Substitutions in a nanobody designed against dTTP/UTP pyrophosphatase

The target is dTTP/UTP pyrophosphatase from Alcaligenaceae: MMTPPFIYLASASPRRHELLKQIEVHHEVLRVPEADEGEDEPIFPGEAPADYVVRTAREKAQRALSYLQASTHTIEIRPILAADTCVILNGQVIDKAHSDHDVRQSLQILSGQEHEVHTHLVLITPQHTLERSSINKLRMRKLSDAEIEHYVRSGEGIGKAGGYAIQGLGAMLIERLEGSFTGVVGLPLSDTWELLKTLKAQ

The starting nanobody, numbered sequentially along its chain, is: QVQLVESGGGLVQPGGSLRLSCVASGFTVSRYKMNWFRQAPGKEREFVAGVSRGGGFTYYADSVKGRFTVSRDDAKNTVYLQMNSLKPEDTGVYYCKRSRNSDRPDLWGQGTQVTVSS

In silico complex, binder last:
């Protein structure tokens, strides 16, 4: 079996870290200082959500690579994996939830509707850039006010694109998933493995 | 210095209209979901309206749906609240809020007074 290279993960997401551990990919979380500016990037006028998620994932990867190259005397150069995840409803991006209020709002507009979850992967070195999009369709069950408040009280949706997580309690919200389960969680593991294989064959 | 400054409040008759503005300085509003809250005397602050990044979604408290419209003009670093069909129950101090992103606390404006007097 091919052994994946040791990589950096340029993501603060605990779920992405846990997902890489799940497939036994050796990695170190790379902390890039620009995170002080905040997490969300502007959506440009006329920018389609699918393009937005690709752009933001590429920007994360490039910032991480630039940081690493500027720090060559203190940090070893290794491949960098970056990703971004967006929840898309009716052609518009739903903001990441930062509070109970945000979670409630997100569930209110997602309730009873089909939405998409896009995760874009970028695996980058000084010599190569490899990318893959995971595009997933989900149907959220129509939710009562009581069900929304039950989910809000859990705190699970805070910090999540779209205000929910499909794994824990949020599993009860989703009627149907078409696509990659791990892509919806935040890091499509089949795609990640394929990119690592491709990079190692270089 | 980062701040939010509300304006456009005042005294208005029931059924009247006001347009509130919230001008941000020291940061770029386009990176944030922006909200309006209000506080009546002796009561807690309550959510009124919110607008997502890019303006793709707007959110309203049930008490103001159909009467209030929130919008943003990111080029002017400004958020608006158009208030129509005002009622005495709408009286209070209206606050603009930048929703946090990361571990920093929310940023609030100082507020603008709206009084709907019968």
């Amino acid at each position: 079996m091919m052994t994946p290279p040791f990589i950096y993960l340029a993501s603060a997401s605990p779920r992405r870290h846990e997902l890489l551990k799940q497939i036994e990919v050796h990695h170190e979380v790379l902390r890039v200082p620009e995170a002080d500016e905040g997490e969300d990037e502007p959506i440009f006028p006329g920018e389609a959500p699918a393009d937005y998620v690709v752009r933001t994932a590429r920007e994360k990867a490039q910032r991480a690579l630039s940081y690493l190259q500027a720090s060559t005397h203190t940090i070893e150069i290794r491949p960098i994996l970056a990703a971004d995840t967006c929840v898309i409803l009716n052609g518009q991006v739903i903001d990441k939830a930062h509070s109970d209020h945000d979670v409630r709002q997100s569930l209110q507009i997602l309730s009873g509707q089909e939405h998409e979850v896009h995760t874009h992967l970028v695996l980058i070195t000084p010599q190569h850039t490899l990318e893959r999009s995971s595009i997933n369709k989900l149907r959220m069950r129509k939710l009562s006010d009581a069900e929304i408040e039950h989910y809000v009280r859990s705190g699970e949706g805070i910090g999540k694109a779209g205000g929910y997580a499909i794994q824990g309690l949020g599993a009860m919200l989703i009627e149907r998933l078409e696509g990659s389960f791990t892509g919806v969680v935040g890091l499509p593991l089949s795609d990640t493995w394929e990119l690592l294989k491709t990079l190692k064959a270089q | 210095q980062v701040q939010l400054v509300e304006s456009g409040g005042g005294l208005v008759q029931p059924g009247g209209s006001l347009r509130l503005s919230c001008v941000a300085s020291g940061f770029t509003v386009s990176r944030y979901k922006m909200n309006w809250f209000r506080q009546a005397p002796g009561k807690e602050r309550e959510f009124v309206a919110g607008v997502s990044r890019g303006g793709g979604f707007t959110y309203y408290a049930d008490s103001v749906k159909g009467r209030f419209t929130v919008s943003r003009d990111d080029a002017k670093n400004t958020v608006y609240l158009q208030m129509n069909s005002l009622k005495p129950e709408d009286t209070g101090v209206y606050y603009c809020k930048r929703s946090r992103n990361s571990d920093r606390p929310d940023l609030w404006g100082q507020g603008t007074q709206v009084t709907v007097s019968s």

All structures and effects on binding described here are computed predictions, not measurements.

The first step puts valine in place of Ser30 in the binder's CDR1, and predicted binding stays about the same. Valine rests against the target's Pro42, which serine only grazes. Meanwhile, binder Arg53 loses its salt bridge to target Asp40, and binder Phe57 loses contact with target Val93. The gain and losses may cancel, and the starting design remains the running best.

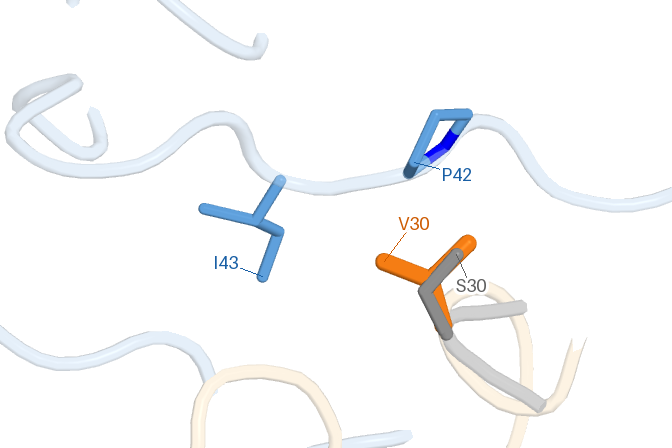
Valine (orange) in place of binder Ser30 (gray), with target Pro42 and Ile43 in blue. Throughout, dashed lines are the polar contacts of just the one model drawn; the text follows the consensus of the predictions, so the two can differ.

With proline in place of Arg100 in CDR3, the modelled interface improves. Arginine hardly reaches the target's His98, whereas the proline ring sits against it. Proline also restricts its own backbone, which may steady the loop. The gain comes even though binder Arg53 loses its packing and salt bridge with target Asp40. Pro100 is carried forward.

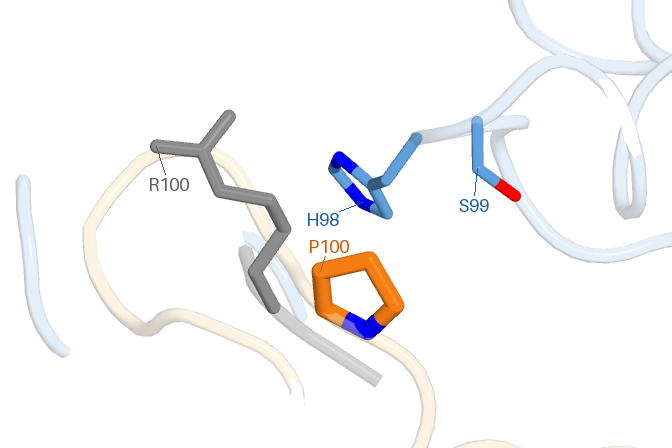
Proline in place of binder Arg100, with target His98 and Ser99.

Next comes glutamine in place of Tyr59 in CDR2, giving a far poorer predicted binder. Both side chains lie against Gln105 and Ile109 on a target helix, so the contacts alone do not explain the drop. Perhaps a flexible polar amide covers this partly hydrophobic surface less well than a flat aromatic ring. Tyr59 stays.

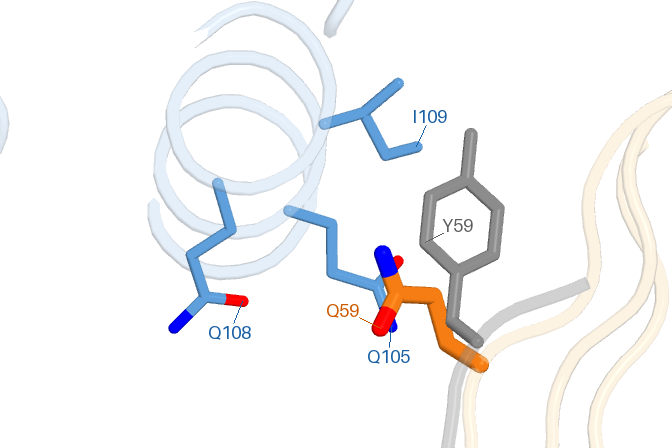
Glutamine in place of binder Tyr59, with target Gln105, Gln108 and Ile109.

Serine in place of the same Tyr59 underperforms badly in silico. It touches target Gln105 and forms a hydrogen bond with it, but no longer reaches Ile109. Elsewhere, binder Pro100 gains a backbone hydrogen bond to target His98, while the binder loses Arg31's salt bridge to target Glu41, Phe57's contact with target Val93 and Asn101's contact with His98. The new hydrogen bonds apparently cannot make up for these losses, and the running best is unchanged.

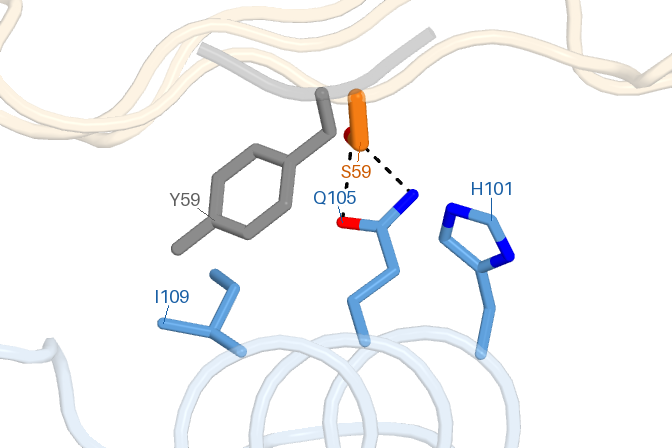
Serine in place of binder Tyr59, with target His101, Gln105 and Ile109.

The design with proline in place of Asp103 in CDR3 is expected to be a stronger binder. The aspartate lies against the target's Asp36, bringing negative charges together, while proline is neutral and only brushes target Gly38. Binder Arg31 gains a hydrogen bond to the Gly38 backbone, the backbone of binder Pro100 bonds to target His98, and binder Asn101 shifts from His98 to Gly38. Relief of repulsion is a likely cause, though a stiffer loop may also contribute. Pro103 joins Pro100 in the running best.

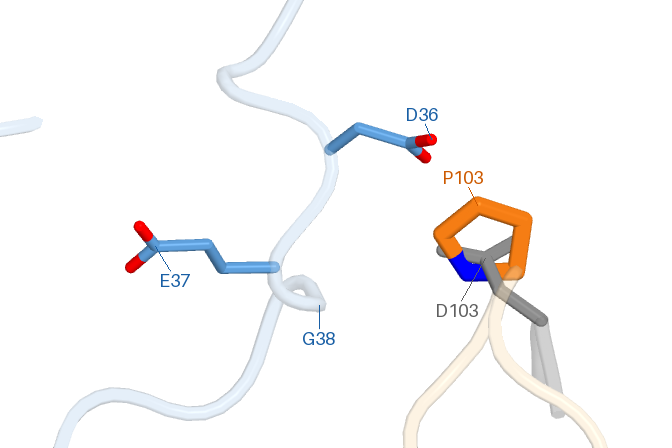
Proline in place of binder Asp103, with target Asp36, Glu37 and Gly38.

With tryptophan in place of Pro100, the modelled interface deteriorates sharply. The large ring touches target Gly38, Lys96 and His98, but the backbone hydrogen bond to His98 disappears. Binder Arg31 also loses its packing and salt bridge with target Glu37 and its hydrogen bond to Gly38. New contacts from binder Tyr32 to target Glu39, and a restored salt bridge from binder Arg53 to target Asp40, do not rescue the design. The bulk may disturb the fit against the acidic loop, and proline is retained.

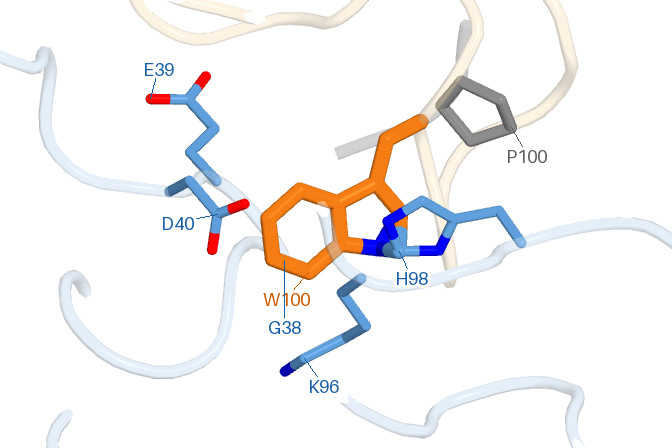
Tryptophan in place of binder Pro100, with target Gly38, Glu39, Asp40, Lys96 and His98.

Arginine in place of Asn101 in CDR3 makes the modelled interaction much weaker. Asparagine lies against target Gly38 and Asp40 and hydrogen-bonds to the backbone of Glu39 and Asp40. Arginine trades those bonds for a salt bridge to target Glu34 and a backbone bond with Gly38, and it approaches the target's positively charged Lys96. Binder Arg31 also shifts from Glu37 and Gly38 to Glu39. Even beside an acidic loop, a short side chain that fits the backbone seems to matter more than added positive charge. Asn101 stays.

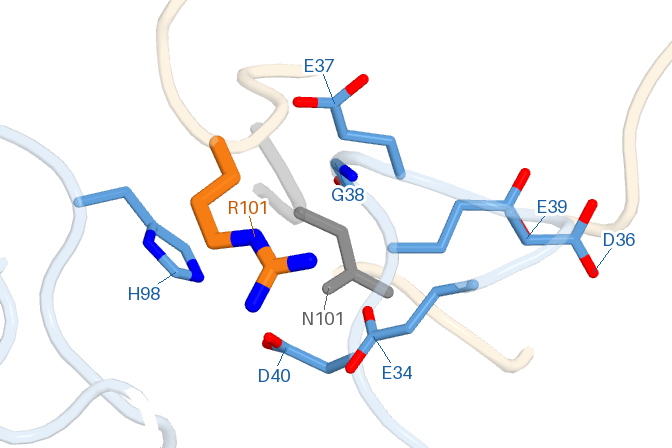
Arginine in place of binder Asn101, with target Glu34, Asp36 through Asp40, and His98.

The following step puts glutamine in place of Pro100 and yields a much poorer predicted binder. Glutamine finds no lasting contact, giving up proline's packing and backbone bond with target His98, although binder Asn101 now touches that histidine. As with tryptophan, binder Arg53 regains its bridge to target Asp40 while binder Arg31 lets go of target Glu37 and Gly38. Similar losses from such different side chains suggest that proline's shaping of the loop matters. The running best keeps it.

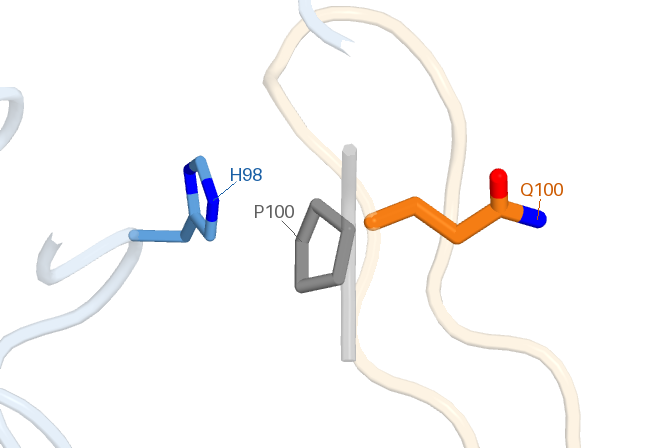
Glutamine in place of binder Pro100, with target His98.

Phenylalanine in place of Tyr32 in CDR1 underperforms by a wide margin in silico. Only a hydroxyl is removed, from a residue that just skims target Glu37, and phenylalanine makes no persistent contact. However, the neighbouring binder Arg31 loses its salt bridge to Glu37 and its hydrogen bond to target Gly38. The hydroxyl may help organize this polar region indirectly, and Tyr32 is kept.

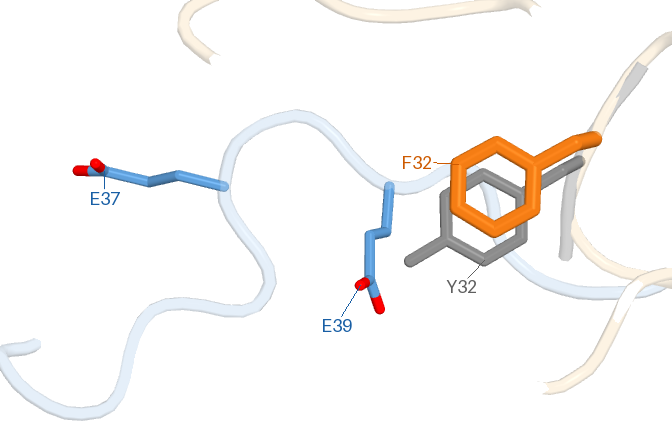
Phenylalanine in place of binder Tyr32, with target Glu37 and Glu39.

With arginine in place of Lys33 in CDR1, the nanobody is expected to be a far weaker binder. Lysine forms a salt bridge with Asp102 and a hydrogen bond with Gln105 on the target helix. The variant cannot be placed reliably on the target, so its contacts are unknown. The charge is conserved, but the larger guanidinium group may not fit where lysine's amine does. Lys33 remains.

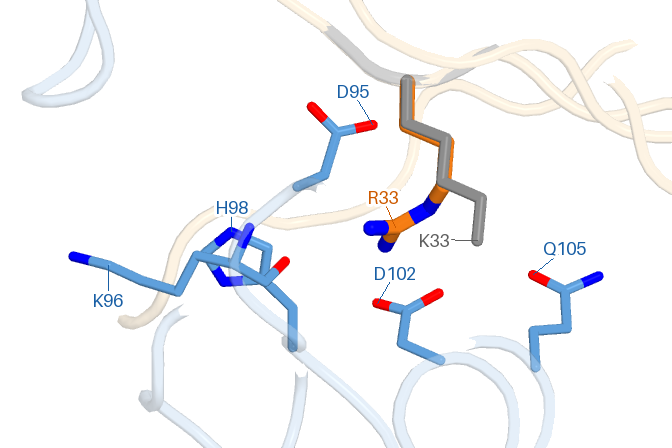
Arginine in place of binder Lys33, laid onto the earlier design's pose, with target Asp95, Lys96, His98, Asp102 and Gln105.

When proline goes in place of Arg31 in CDR1, the modelled interaction gets weaker. Arginine forms salt bridges with target Glu37 and Glu41, hydrogen-bonds to the backbone of Gly38 and Asp40, and leans on Pro42. Proline makes only glancing contact with this loop. Having neither a charge nor a hydrogen-bond donor, it cannot replace the polar interactions, which probably explains the loss. The running best keeps Arg31.

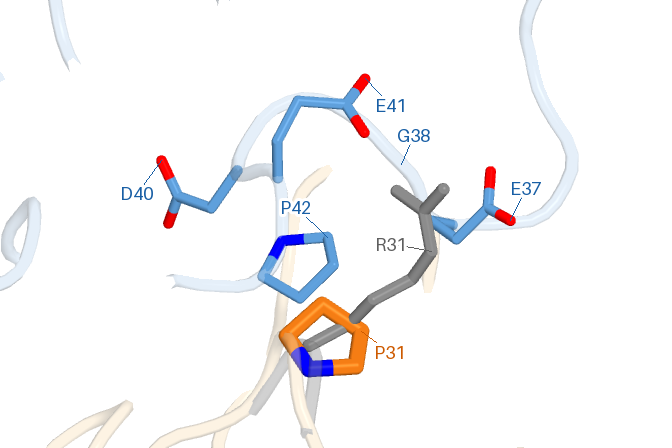
Proline in place of binder Arg31, with target Glu37, Gly38, Asp40, Glu41 and Pro42.

Glycine in place of Tyr59 gives a poorer predicted binder and is not kept. Without a side chain, the position loses target Ile109 and scarcely meets Gln105, and binder Arg53 loses contact with target Ile43. Together with glutamine and serine, this points to a role for tyrosine's broad ring on the helix. The contacts do not show why glycine costs less than those substitutions.

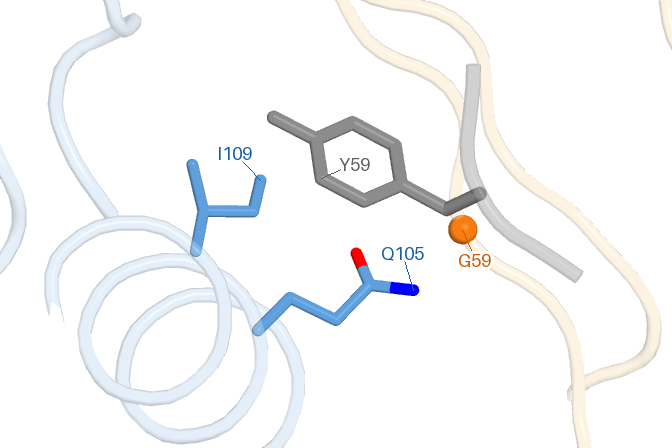
Glycine in place of binder Tyr59, with target Gln105 and Ile109.

With leucine in place of Phe57 in CDR2, the modelled interaction is essentially unchanged. Phenylalanine spreads across target Leu89, Gln92, Val93, Ile94 and Ile109, while leucine keeps only Gln92 and Ile94. A smaller hydrophobic side chain may therefore cover enough of this largely nonpolar patch. It brings no gain, and Phe57 stays.

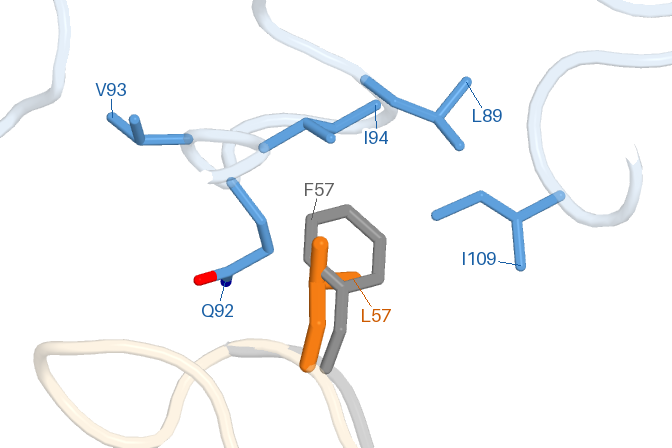
Leucine in place of binder Phe57, with target Leu89, Gln92, Val93, Ile94 and Ile109.

Lysine in place of Arg53 in CDR2 performs about as well in silico as the running best. It preserves the contact with target Ile43, the hydrogen bonds to target Tyr52 and the Glu41 backbone, and the bond from its own backbone to target Asp95. Arginine's salt bridge to Asp95 and its packing against Asp40 and Asp95 are lost, so these appear dispensable. Arg53 is retained.

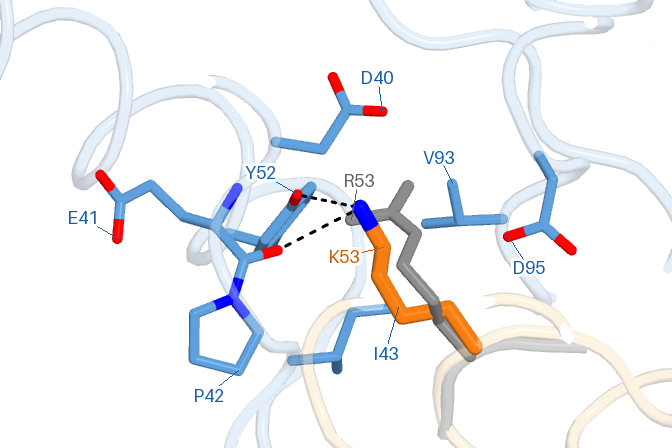
Lysine in place of binder Arg53, with target Asp40 through Ile43, Tyr52, Val93 and Asp95.

With threonine in place of Ser52 in CDR2, the modelled interface deteriorates. Serine makes only faint contact with target Asp95, whereas threonine presses against it. The extra methyl group may crowd the carboxylate or shield it from water without offering a new hydrogen bond, though the contacts do not settle this. Ser52 stays.

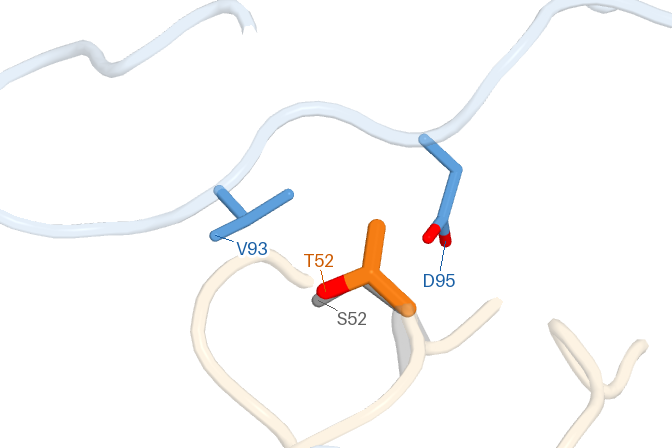
Threonine in place of binder Ser52, with target Val93 and Asp95.

The overall best design carries proline in place of both Arg100 and Asp103. It is a far better predicted binder than the start, and its interface is modelled with confidence.

Its sequence is: QVQLVESGGGLVQPGGSLRLSCVASGFTVSRYKMNWFRQAPGKEREFVAGVSRGGGFTYYADSVKGRFTVSRDDAKNTVYLQMNSLKPEDTGVYYCKRSPNSPRPDLWGQGTQVTVSS

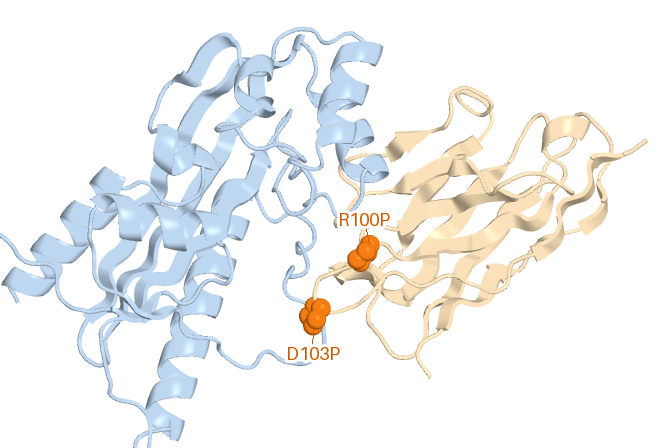
The final complex, with the target pale blue, the binder pale orange and the substituted side chains, Pro100 and Pro103, as orange spheres.

The predictions favor a binder that meets the target's acidic loop, Asp36 to Glu41, with well-placed positive charges and hydrogen bonds to its backbone. Binder Arg31 pairs with target Glu37 and Glu41, and binder Arg104 with target Asp36, while binder Asn101 and Ser102 bond to the loop's backbone. Binder Tyr32 appears to support this arrangement through its hydroxyl, and position 53 accepts arginine or lysine. In CDR3, proline is favored at position 100, against target His98, and at position 103, where aspartate would sit beside a like charge.

On the target's helix, the predictions favor binder Lys33 against Asp102 and Gln105, and binder Tyr59 across Gln105 and Ile109. The adjoining hydrophobic patch accepts phenylalanine or leucine at binder position 57. The binder's framework Phe47 rests on target His101, but like Ser102 and Arg104 its importance is untested.

The substitutions to avoid in the binder, according to these predictions, are those that remove the ring at 59, the hydroxyl at 32, the arginine at 31 or the proline at 100, along with arginine at 33 or 101 and threonine at 52. Extra contact or extra positive charge is not enough for a predicted gain, and side chains that preserve the existing hydrogen bonds to the acidic loop tend to fare better.